Designing an antibody Fv against holo-ACP synthase

The target is holo-ACP synthase from Balneatrix alpica, or possibly one domain of it. The binding site combines helices, strands and a loop, with nonpolar patches set among charged side chains.

Target sequence: MIIGIGTDLVEIARIEAVLTRTANRFARKILADAEWALFEQSSQPAAWLAKRWAAKEACAKALGTGVAQGISLTHMQVFNDELGAPYLQLVDRAMEIAQSKGINQWHLSLADEQAYALAFVVMSRNPSVQAQS

Starting Fv: VH: QVQLVQSGAEVKKPGASVKVSCKASGYTFTEYIMHWVRQAPGQGLEWMGWIVIVIGKTNYTQMFQGRVTMTRDTSISTAYMEVSRLRSDDTAVYYCARISRTQTDIYYRNVWGKGTTVTVSS VL: QSALTQPPSASGSPGQSVTISCTGTSSDVGGYDDFSWYQQHPGKAPKLMIYEDSKRSSGVPDRFSGSKSGNTASLTVSGLQAEDEADYYCSSFGAGLRVVFGGGTKLTVL

Here is the predicted structure of the unmutated complex.
């Protein structure tokens, strides 16, 4: 059963402008340490960060809270599996809210164009599956 | 409760290798970076490097590049640090530590193992 | 050699206040502004006392306070007690999430 969905569209040039204006202060607010390590290796930091921002915003929308109720953007972490597919890891307050709603599965899809990054998140309850960690 | 349990003391000869283990409990091991820090007798703390547990990516201080290897086994929540080609000045206490930059871990900011004494002597 | 400079020693009598300084270059603190302070008693692992420049870790008494001005972080121990005798390290993150430690300050309670 689907509990929530979320999508977010982010203009890459806007992220680029923020990085230029604030250096890394913006990225430090939204990235967990493990994500930061990956960010520093990116050859396209604005596009990379735009995808993560979109993913975190989409995830917050799918939870039904937005970035509120004690949820931080660092609680919704984005990694790639060995095949390069993106996935979410929820921690701390974001995980608590997911569990309180009976959510035990979530899926992330990322796309980008020349100018935009897009994220789509689906959160579901499947009684035959253990909660994602 | 959150804790890091390290392997026991080791005595090694110059030229040997040592591998120290660090078993994590009380938290989800893959969510964090693990740092390794050493301290020679009477000296200060010296950062050696980190490993991003979820993906195995590492970063070492230049002094240890080529001599240190950090790994993990996520199935048993254990991080490892190995120093090869040991010298007498590698005699130190070696710590694993979860050192967090962010506020994502509202319950724990920082957790250290008790240290593993490695003595390198002929 | 550390990029964070601390005095090698500090001292005070019981009940006094002692301040330990930690000075970095602008490059060491420019991308990562947060300073941490660790206390270490002999034979023990370091214990985090202060994080994010001025926030006390859980269980740390109010007499420990941290501050930052420019490139200099300060740890102040007021109401000095015998158990405060220890080594104190400042720390910050450098590029690549490297952890930078100061050289340490031995605090003696007279």
């Amino acid at each position: 059963m689907i509990i929530g969905i979320g999508t977010d569209l982010v203009e890459i040039a806007r992220i680029e402008a923020v990085l230029t204006r604030t250096a890394n202060r913006f990225a430090r607010k939204i990235l967990a340490d493990a994500e930061w390590a990956l960010f520093e290796q990116s050859s396209q930091p604005a596009a990379w960060l735009a995808k993560r921002w979109a993913a975190k915003e989409a995830c917050a929308k799918a939870l039904g809270t937005g970035v509120a109720q004690g949820i931080s953007l660092t609680h919704m972490q984005v990694f790639n599996d060995e095949l390069g597919a993106p996935y979410l890891q929820l921690v701390d307050r974001a995980m608590e809210i997911a569990q309180s709603k009976g959510i035990n599965q979530w899926h992330l899809s990322l796309a980008d164009e020349q100018a935009y990054a897009l994220a789509f998140v689906v959160m579901s309850r499947n009684p035959s599956v253990q909660a994602q960690s | 409760q959150v804790q890091l349990v390290q392997s026991g003391a080791e005595v090694k000869k110059p030229g040997a290798s040592v591998k120290v283990s660090c078993k994590a409990s009380g938290y989800t091991f893959t969510e964090y970076i693990m740092h390794w820090v050493r301290q020679a007798p009477g000296q200060g703390l010296e950062w050696m490097g980190w490993i991003v547990i979820v993906i195995g990516k590492t970063n070492y201080t230049q002094m240890f590049q080529g001599r240190v290897t950090m790994t993990r086994d996520t199935s048993i929540s254990t991080a490892y640090m190995e120093v090869s080609r040991l010298r007498s000045d590698d005699t130190a206490v070696y710590y694993c530590a979860r050192i967090s930059r962010t506020q994502t871990d509202i319950y724990y900011r920082n957790v250290w193992g008790k240290g593993t004494t490695v003595t390198v002597s002929s | 050699q550390s990029a964070l400079t601390q005095p090698p020693s500090a001292s005070g009598s019981p009940g006094q206040s002692v301040t330990i300084s930690c000075t970095g270059t602008s490059s060491d603190v420019g991308g990562y502004d947060d300073f941490s302070w660790y206390q270490q008693h002999p034979g023990k692992a370091p214990k985090l006392m202060i994080y994010e420049d001025s926030k006390r870790s859980s269980g740390v008494p109010d007499r420990f306070s941290g501050s930052k001005s420019g490139n200099t972080a300060s740890l102040t121990v007021s109401g000095l007690q015998a158990e405060d005798e220890a080594d104190y390290y400042c720390s910050s993150f450098g590029a690549g999430l490297r952890v930078v430690f100061g050289g340490g300050t031995k605090l003696t309670v007279l």

Binder residues are marked HC (heavy chain) or LC (light chain), and unmarked residues are the target's. Numbering is sequential along each chain. All structures are computed, and each change in binding is a model's judgment of the interface rather than a measurement. The starting Fv is the first lead.

1. Is predicted binding up, down or flat after HC Y107F + LC D33R? Down. HC 107 has no stable contact either way, and LC 33 still only grazes Arg28, but HC Arg101 loses its hydrogen bond to the Arg28 backbone. Turning a negative charge positive beside that target arginine may cause repulsion.

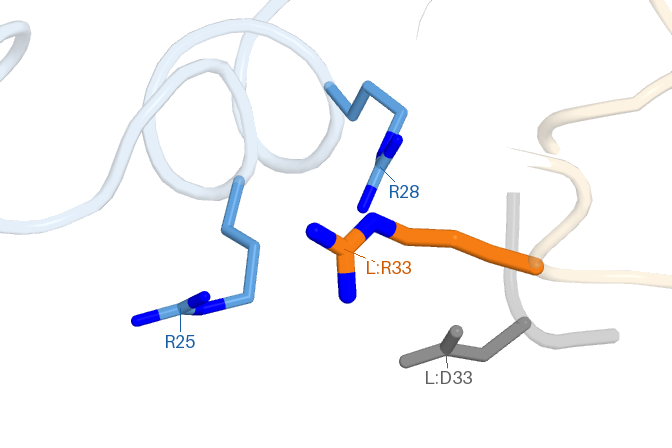
LC D33R is shown with Arg25 and Arg28, the old side chain gray, the new one orange and target residues blue. These views use one predicted model apiece and draw its polar contacts as dashes; the text follows the consensus of the predictions, so the two can differ.

2. Does HC V52L + HC I55R compromise predicted binding relative to the current lead? Yes, severely. In the lead, HC Val52 rests on Ala34 and HC Ile55 on Leu38, whereas the candidate cannot be placed reliably. Extra bulk or charge may suit this nonpolar patch poorly.

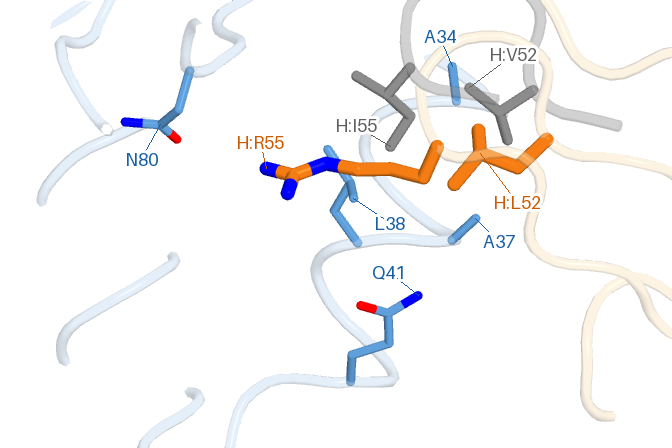
HC V52L + HC I55R is shown with Ala34, Ala37, Leu38, Gln41 and Asn80.

3. If HC T102L + HC T104S were built, would it beat the current lead at binding? Yes, the model predicts. HC Thr102 only brushes Asp33, while the larger, nonpolar leucine packs against Thr74; HC 104 makes no lasting contact. HC Tyr107 now meets Asp92, HC Tyr108 meets Thr74, and HC Lys57 hydrogen-bonds to Gln41, suggesting a better-seated interface. Both edits are kept.

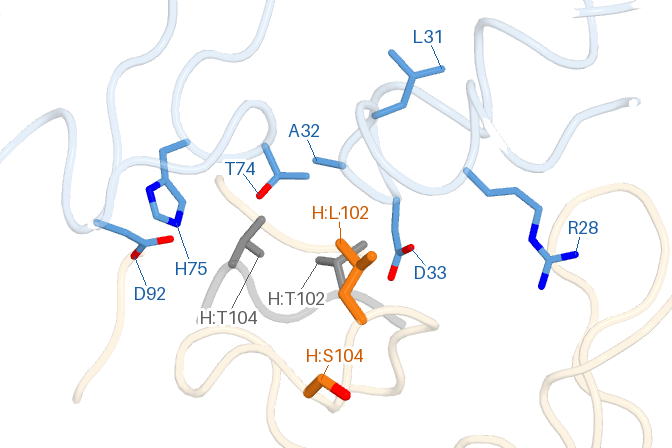
HC T102L + HC T104S is shown with target residues including Arg28, Asp33, Thr74 and Asp92.

4. Is HC E31D + HC S100P predicted to make the binder stickier? No, about equally sticky. The shorter acid at HC 31 still touches Val91. Proline, lacking a hydroxyl, gives up serine's hydrogen bond to Asp33, so that bond seems dispensable. The lead stands.

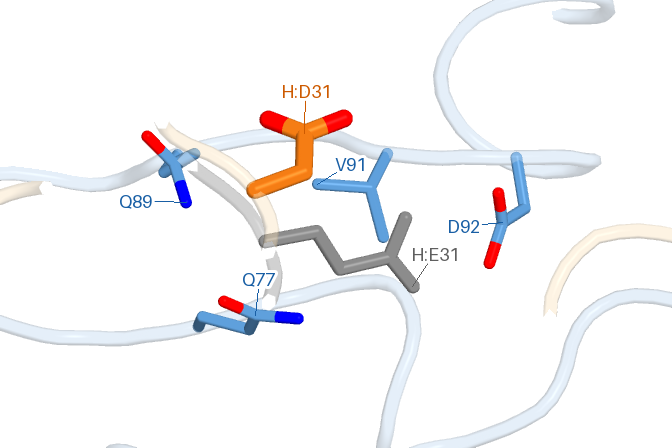
HC E31D is shown with Gln77, Gln89, Val91 and Asp92.

5. Up, down or flat: where does modelled binding go after HC W50L + LC G96N? Down. The smaller leucine loses tryptophan's packing against Ala37, and asparagine loses glycine's backbone hydrogen bond to Glu40. The broad ring, the flexible backbone or both may matter.

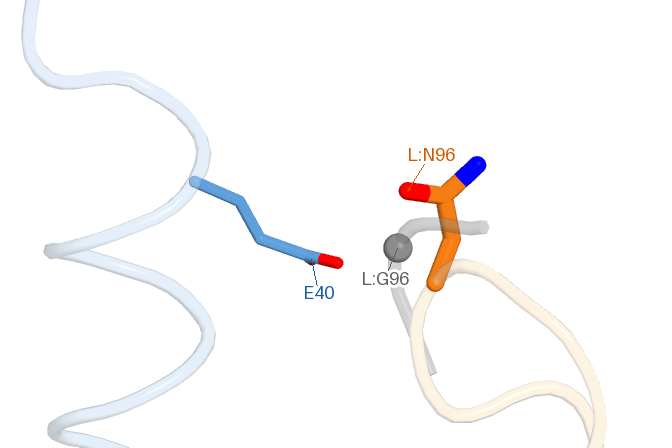
LC G96N is shown with Glu40.

6. Does HC E31D + HC I55L compromise predicted binding? No, it matches the current lead, which stays. HC Asp31 still lies against Val91 and near the like-charged Asp92, and HC Leu55 covers Leu38 and Phe79 as isoleucine does. A new hydrogen bond from HC Tyr32 to Asp92 brings no net gain.

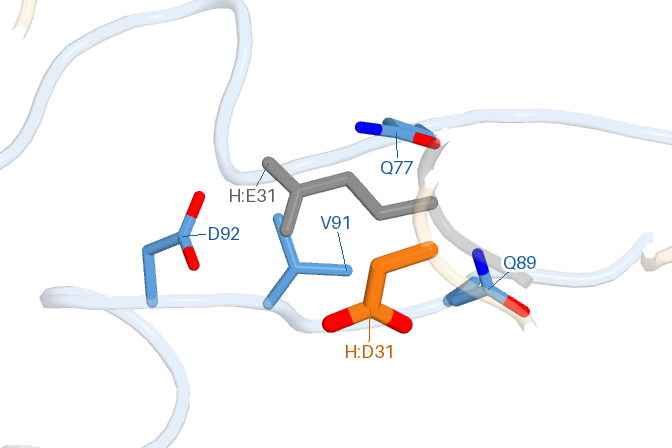
HC E31D appears beside Gln77, Gln89, Val91 and Asp92.

7. Assuming HC T28W + HC L102F were built, would it outbind the current lead? Probably not; it is predicted to fall far short. Beforehand, HC Thr28 skims Val91 and HC Leu102 sits against Thr74. Afterward the model finds no convincing arrangement, perhaps because one or both rings are too bulky.

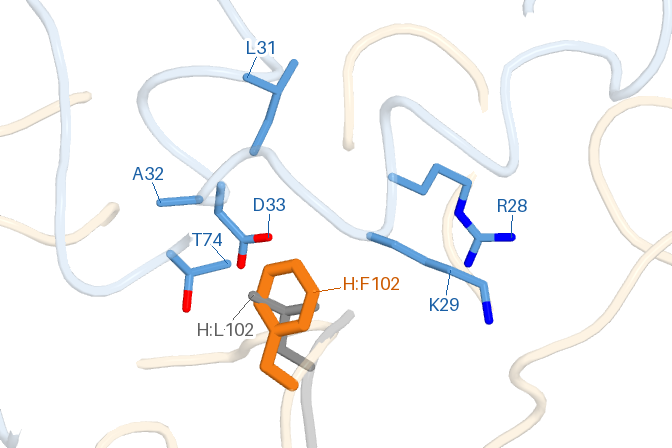
HC L102F is shown with Arg28, Lys29, Leu31, Ala32, Asp33 and Thr74.

8. Does HC Y32F + HC R101Y make the modelled binder stickier? No, much less sticky. HC Tyr32 has no stable contact in the lead, but HC Arg101 forms a salt bridge with Asp33, hydrogen-bonds to the backbones of Arg28 and Leu31, and packs against Trp36. The candidate's placement is uncertain, plausibly because neutral tyrosine cannot reproduce that network.

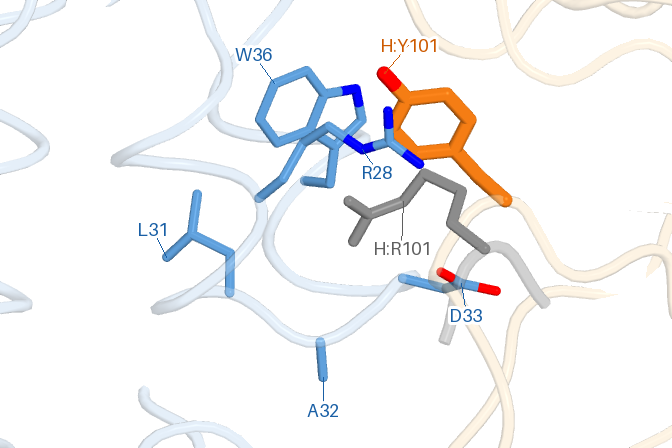
HC R101Y is shown with Arg28, Leu31, Ala32, Asp33 and Trp36.

9. After HC V54M + HC Y108D, is computed binding up, down or flat? Sharply down. Methionine keeps valine's contact with Phe79, but aspartate loses tyrosine's packing and hydrogen bonds at Thr74, and HC Arg101 leaves Trp36. Trading a ring for a short acid looks costly, though the methionine may contribute.

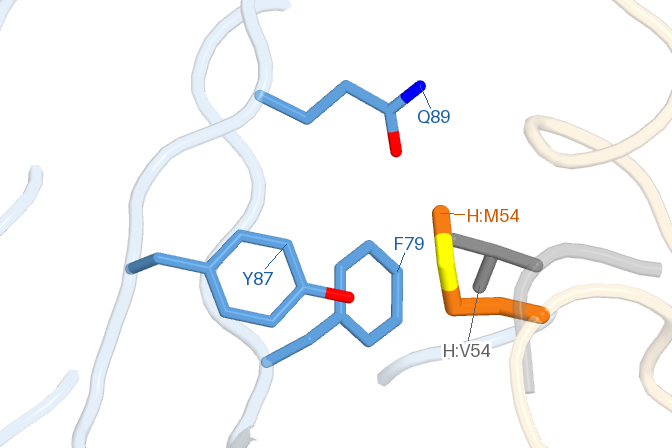
HC V54M is shown with Phe79, Tyr87 and Gln89.

10. Is HC V54W + HC Y107H expected to compromise binding? Yes, greatly. The current lead sets HC Val54 against Phe79 and HC Tyr107 against Asp92; the candidate yields no trustworthy complex. Both enlargements of HC 54 accompany large losses, hinting at limited room, but neither comes alone.

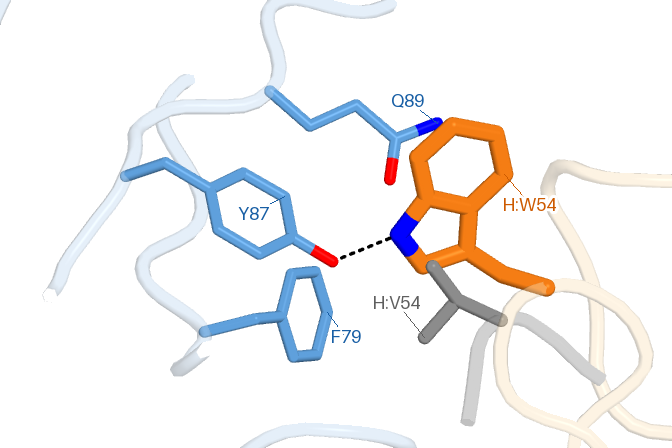
HC V54W is shown with Phe79, Tyr87 and Gln89.

11. Would HC S100P + LC A95K, once built, beat the current lead? Most likely, according to the model. Proline again forfeits the hydrogen bond to Asp33, and lysine, like alanine, only grazes Glu40, so the contacts do not explain the gain. Loop stiffening or attraction to the acidic Glu40 might help. Both edits carry forward.

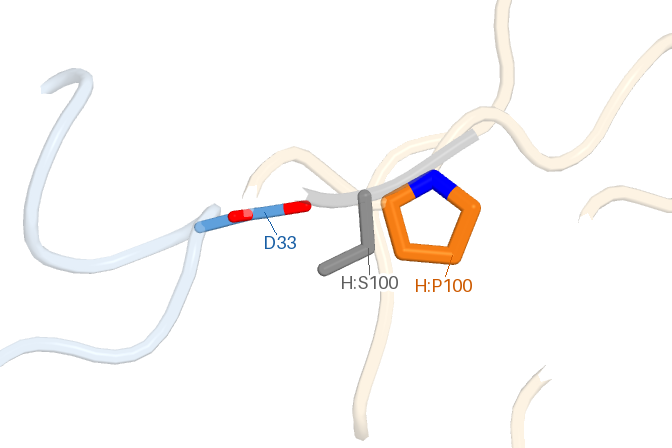
HC S100P is shown with Asp33.

12. Does HC E31V + LC G96P give a stickier binder in the prediction? No, a less sticky one. Valine keeps Val91, adds Gln89 and removes a like charge near Asp92. However, proline trades glycine's backbone hydrogen bond to Glu40 for packing against Gln41, and HC Lys57 loses its hydrogen bond to Gln41. These polar losses may outweigh the new packing.

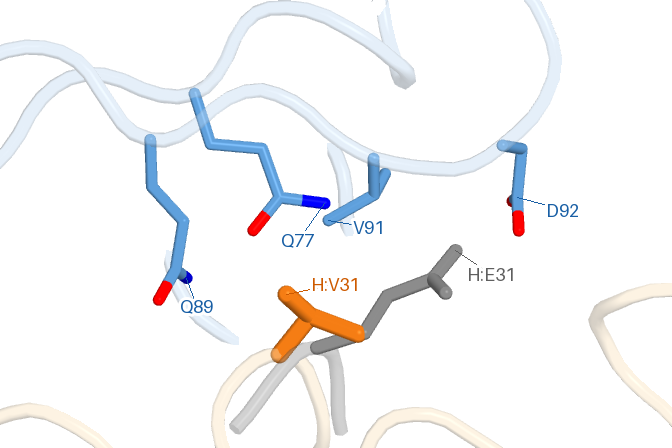
HC E31V is shown with Gln77, Gln89, Val91 and Asp92.

13. Is predicted binding up, down or flat with HC V52I + LC Y32S? Up. Isoleucine, one carbon larger, keeps Ala34 and also reaches Leu38. Serine drops tyrosine's faint contacts with Arg28 and Glu40, while LC Asp34 loses a salt bridge to Arg28 and LC Leu97 a backbone hydrogen bond to Glu40. Fuller nonpolar packing may more than compensate. Both edits join the lead.

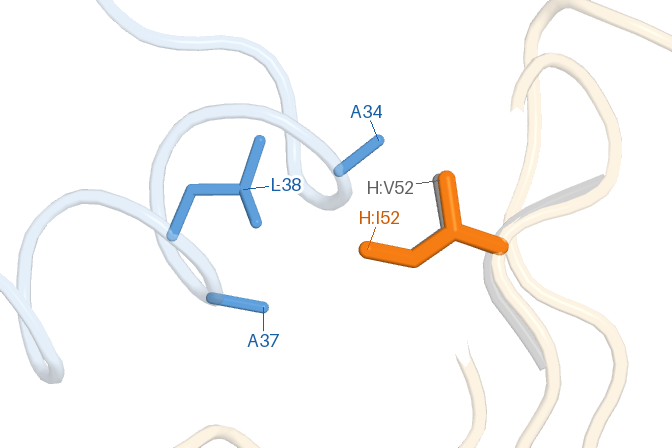
HC V52I is shown with Ala34, Ala37 and Leu38.

14. Does HC T30H + HC I52W compromise modelled binding? Yes, badly. In the current lead, HC Thr30 hydrogen-bonds to Gln89 and HC Ile52 fits against Ala34 and Leu38. No dependable binding mode emerges after the edits. Tryptophan may overfill the space, and histidine may not replace threonine's bonds.

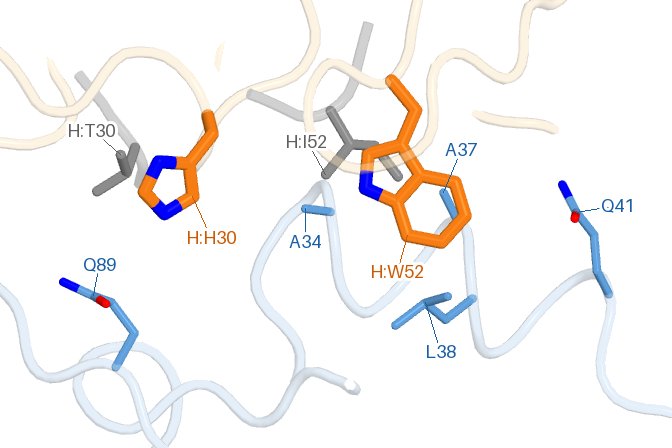
HC T30H + HC I52W is shown with Ala34, Ala37, Leu38, Gln41 and Gln89.

15. If HC I55L + LC S32Y were made, would it outbind the current lead? Probably not; they are predicted to be even. Leucine keeps Leu38 and Phe79, and the restored tyrosine brushes Arg28. HC Arg101 regains its Asp33 salt bridge and its bonds to the Arg28 and Leu31 backbones without net benefit. Neither edit is kept.

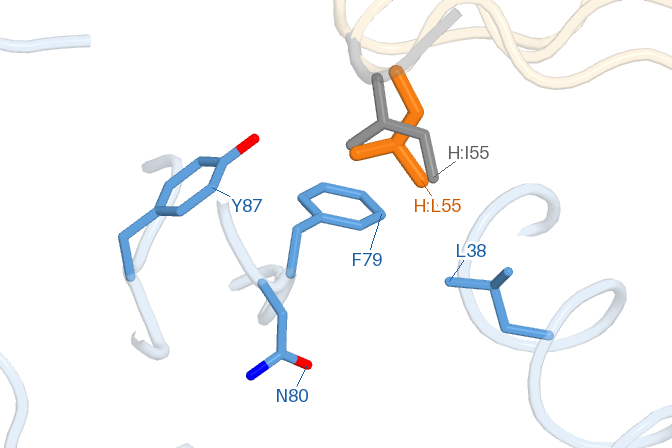
HC I55L is shown with Leu38, Phe79, Asn80 and Tyr87.

16. Is LC S32Y + LC F35V expected to make the binder stickier? No, about equally sticky. Tyrosine packs against Arg28 where serine has no stable contact, and LC 35 has none either way. HC Arg101 recovers its bonds to Leu31 and Asp33, but more contacts need not mean a better prediction. The lead is unchanged.

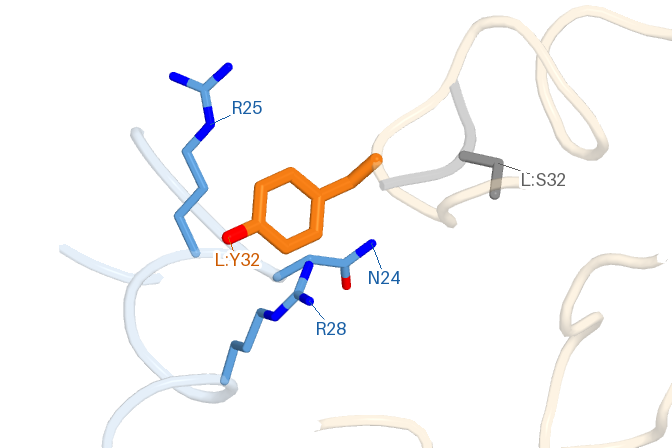
LC S32Y is shown with Asn24, Arg25 and Arg28.

17. Up, down or flat: what is computed binding after HC I55L + LC S57P? Flat. Leucine holds Phe79 but loses Leu38, and LC 57 does not engage the target before or after. HC 55 again seems to tolerate a similar nonpolar side chain, and the current lead stays.

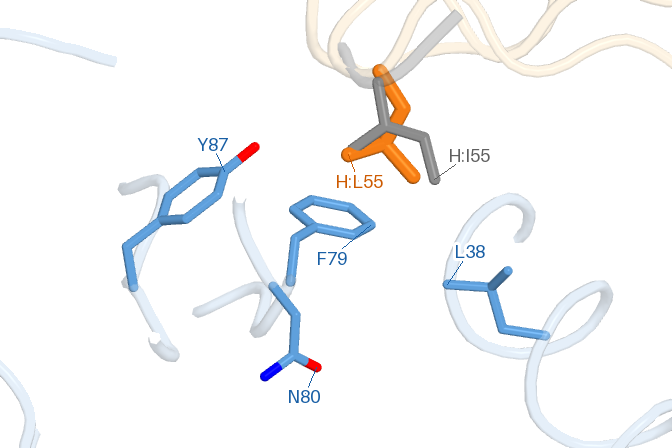
HC I55L appears beside Leu38, Phe79, Asn80 and Tyr87.

The best design is candidate 13, carrying HC V52I + HC S100P + HC T102L + HC T104S + LC Y32S + LC A95K. It is predicted to bind far better than the start, with a confidently modelled interface.

Final Fv: VH: QVQLVQSGAEVKKPGASVKVSCKASGYTFTEYIMHWVRQAPGQGLEWMGWIIIVIGKTNYTQMFQGRVTMTRDTSISTAYMEVSRLRSDDTAVYYCARIPRLQSDIYYRNVWGKGTTVTVSS VL: QSALTQPPSASGSPGQSVTISCTGTSSDVGGSDDFSWYQQHPGKAPKLMIYEDSKRSSGVPDRFSGSKSGNTASLTVSGLQAEDEADYYCSSFGKGLRVVFGGGTKLTVL

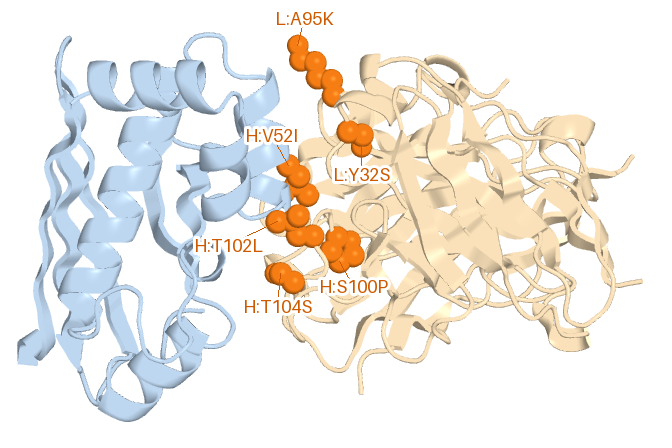
The final complex shows the target in pale blue and the binder in pale orange, with changed side chains as orange spheres.

The predictions favor medium-sized aliphatic side chains on this target's nonpolar patch: HC Ile52 against Ala34 and Leu38, HC Val54 against Phe79, and isoleucine or leucine at HC 55. HC Ile33, HC Trp50 and LC Leu97 extend the packing along the helix from Asp33 to Ala37. HC Leu102, which ends up against Arg28, and aromatic HC Tyr107, against Asp92, add further cover.

On the polar side, they favor arginine at HC 101 beside Asp33 and Trp36, threonine at HC 30 for Gln89, an acid at LC 33 for Arg28, and glycine at LC 96 for its backbone bond to Glu40. They disfavor candidates that put bulky rings at HC 52, 54 or 102, put arginine at HC 55 or LC 33, or remove the rings at HC 50 or 108. Shape may matter as much as size, since the candidate with leucine at HC 52 fares poorly. Because every candidate pairs two edits, these single-position preferences remain inferences.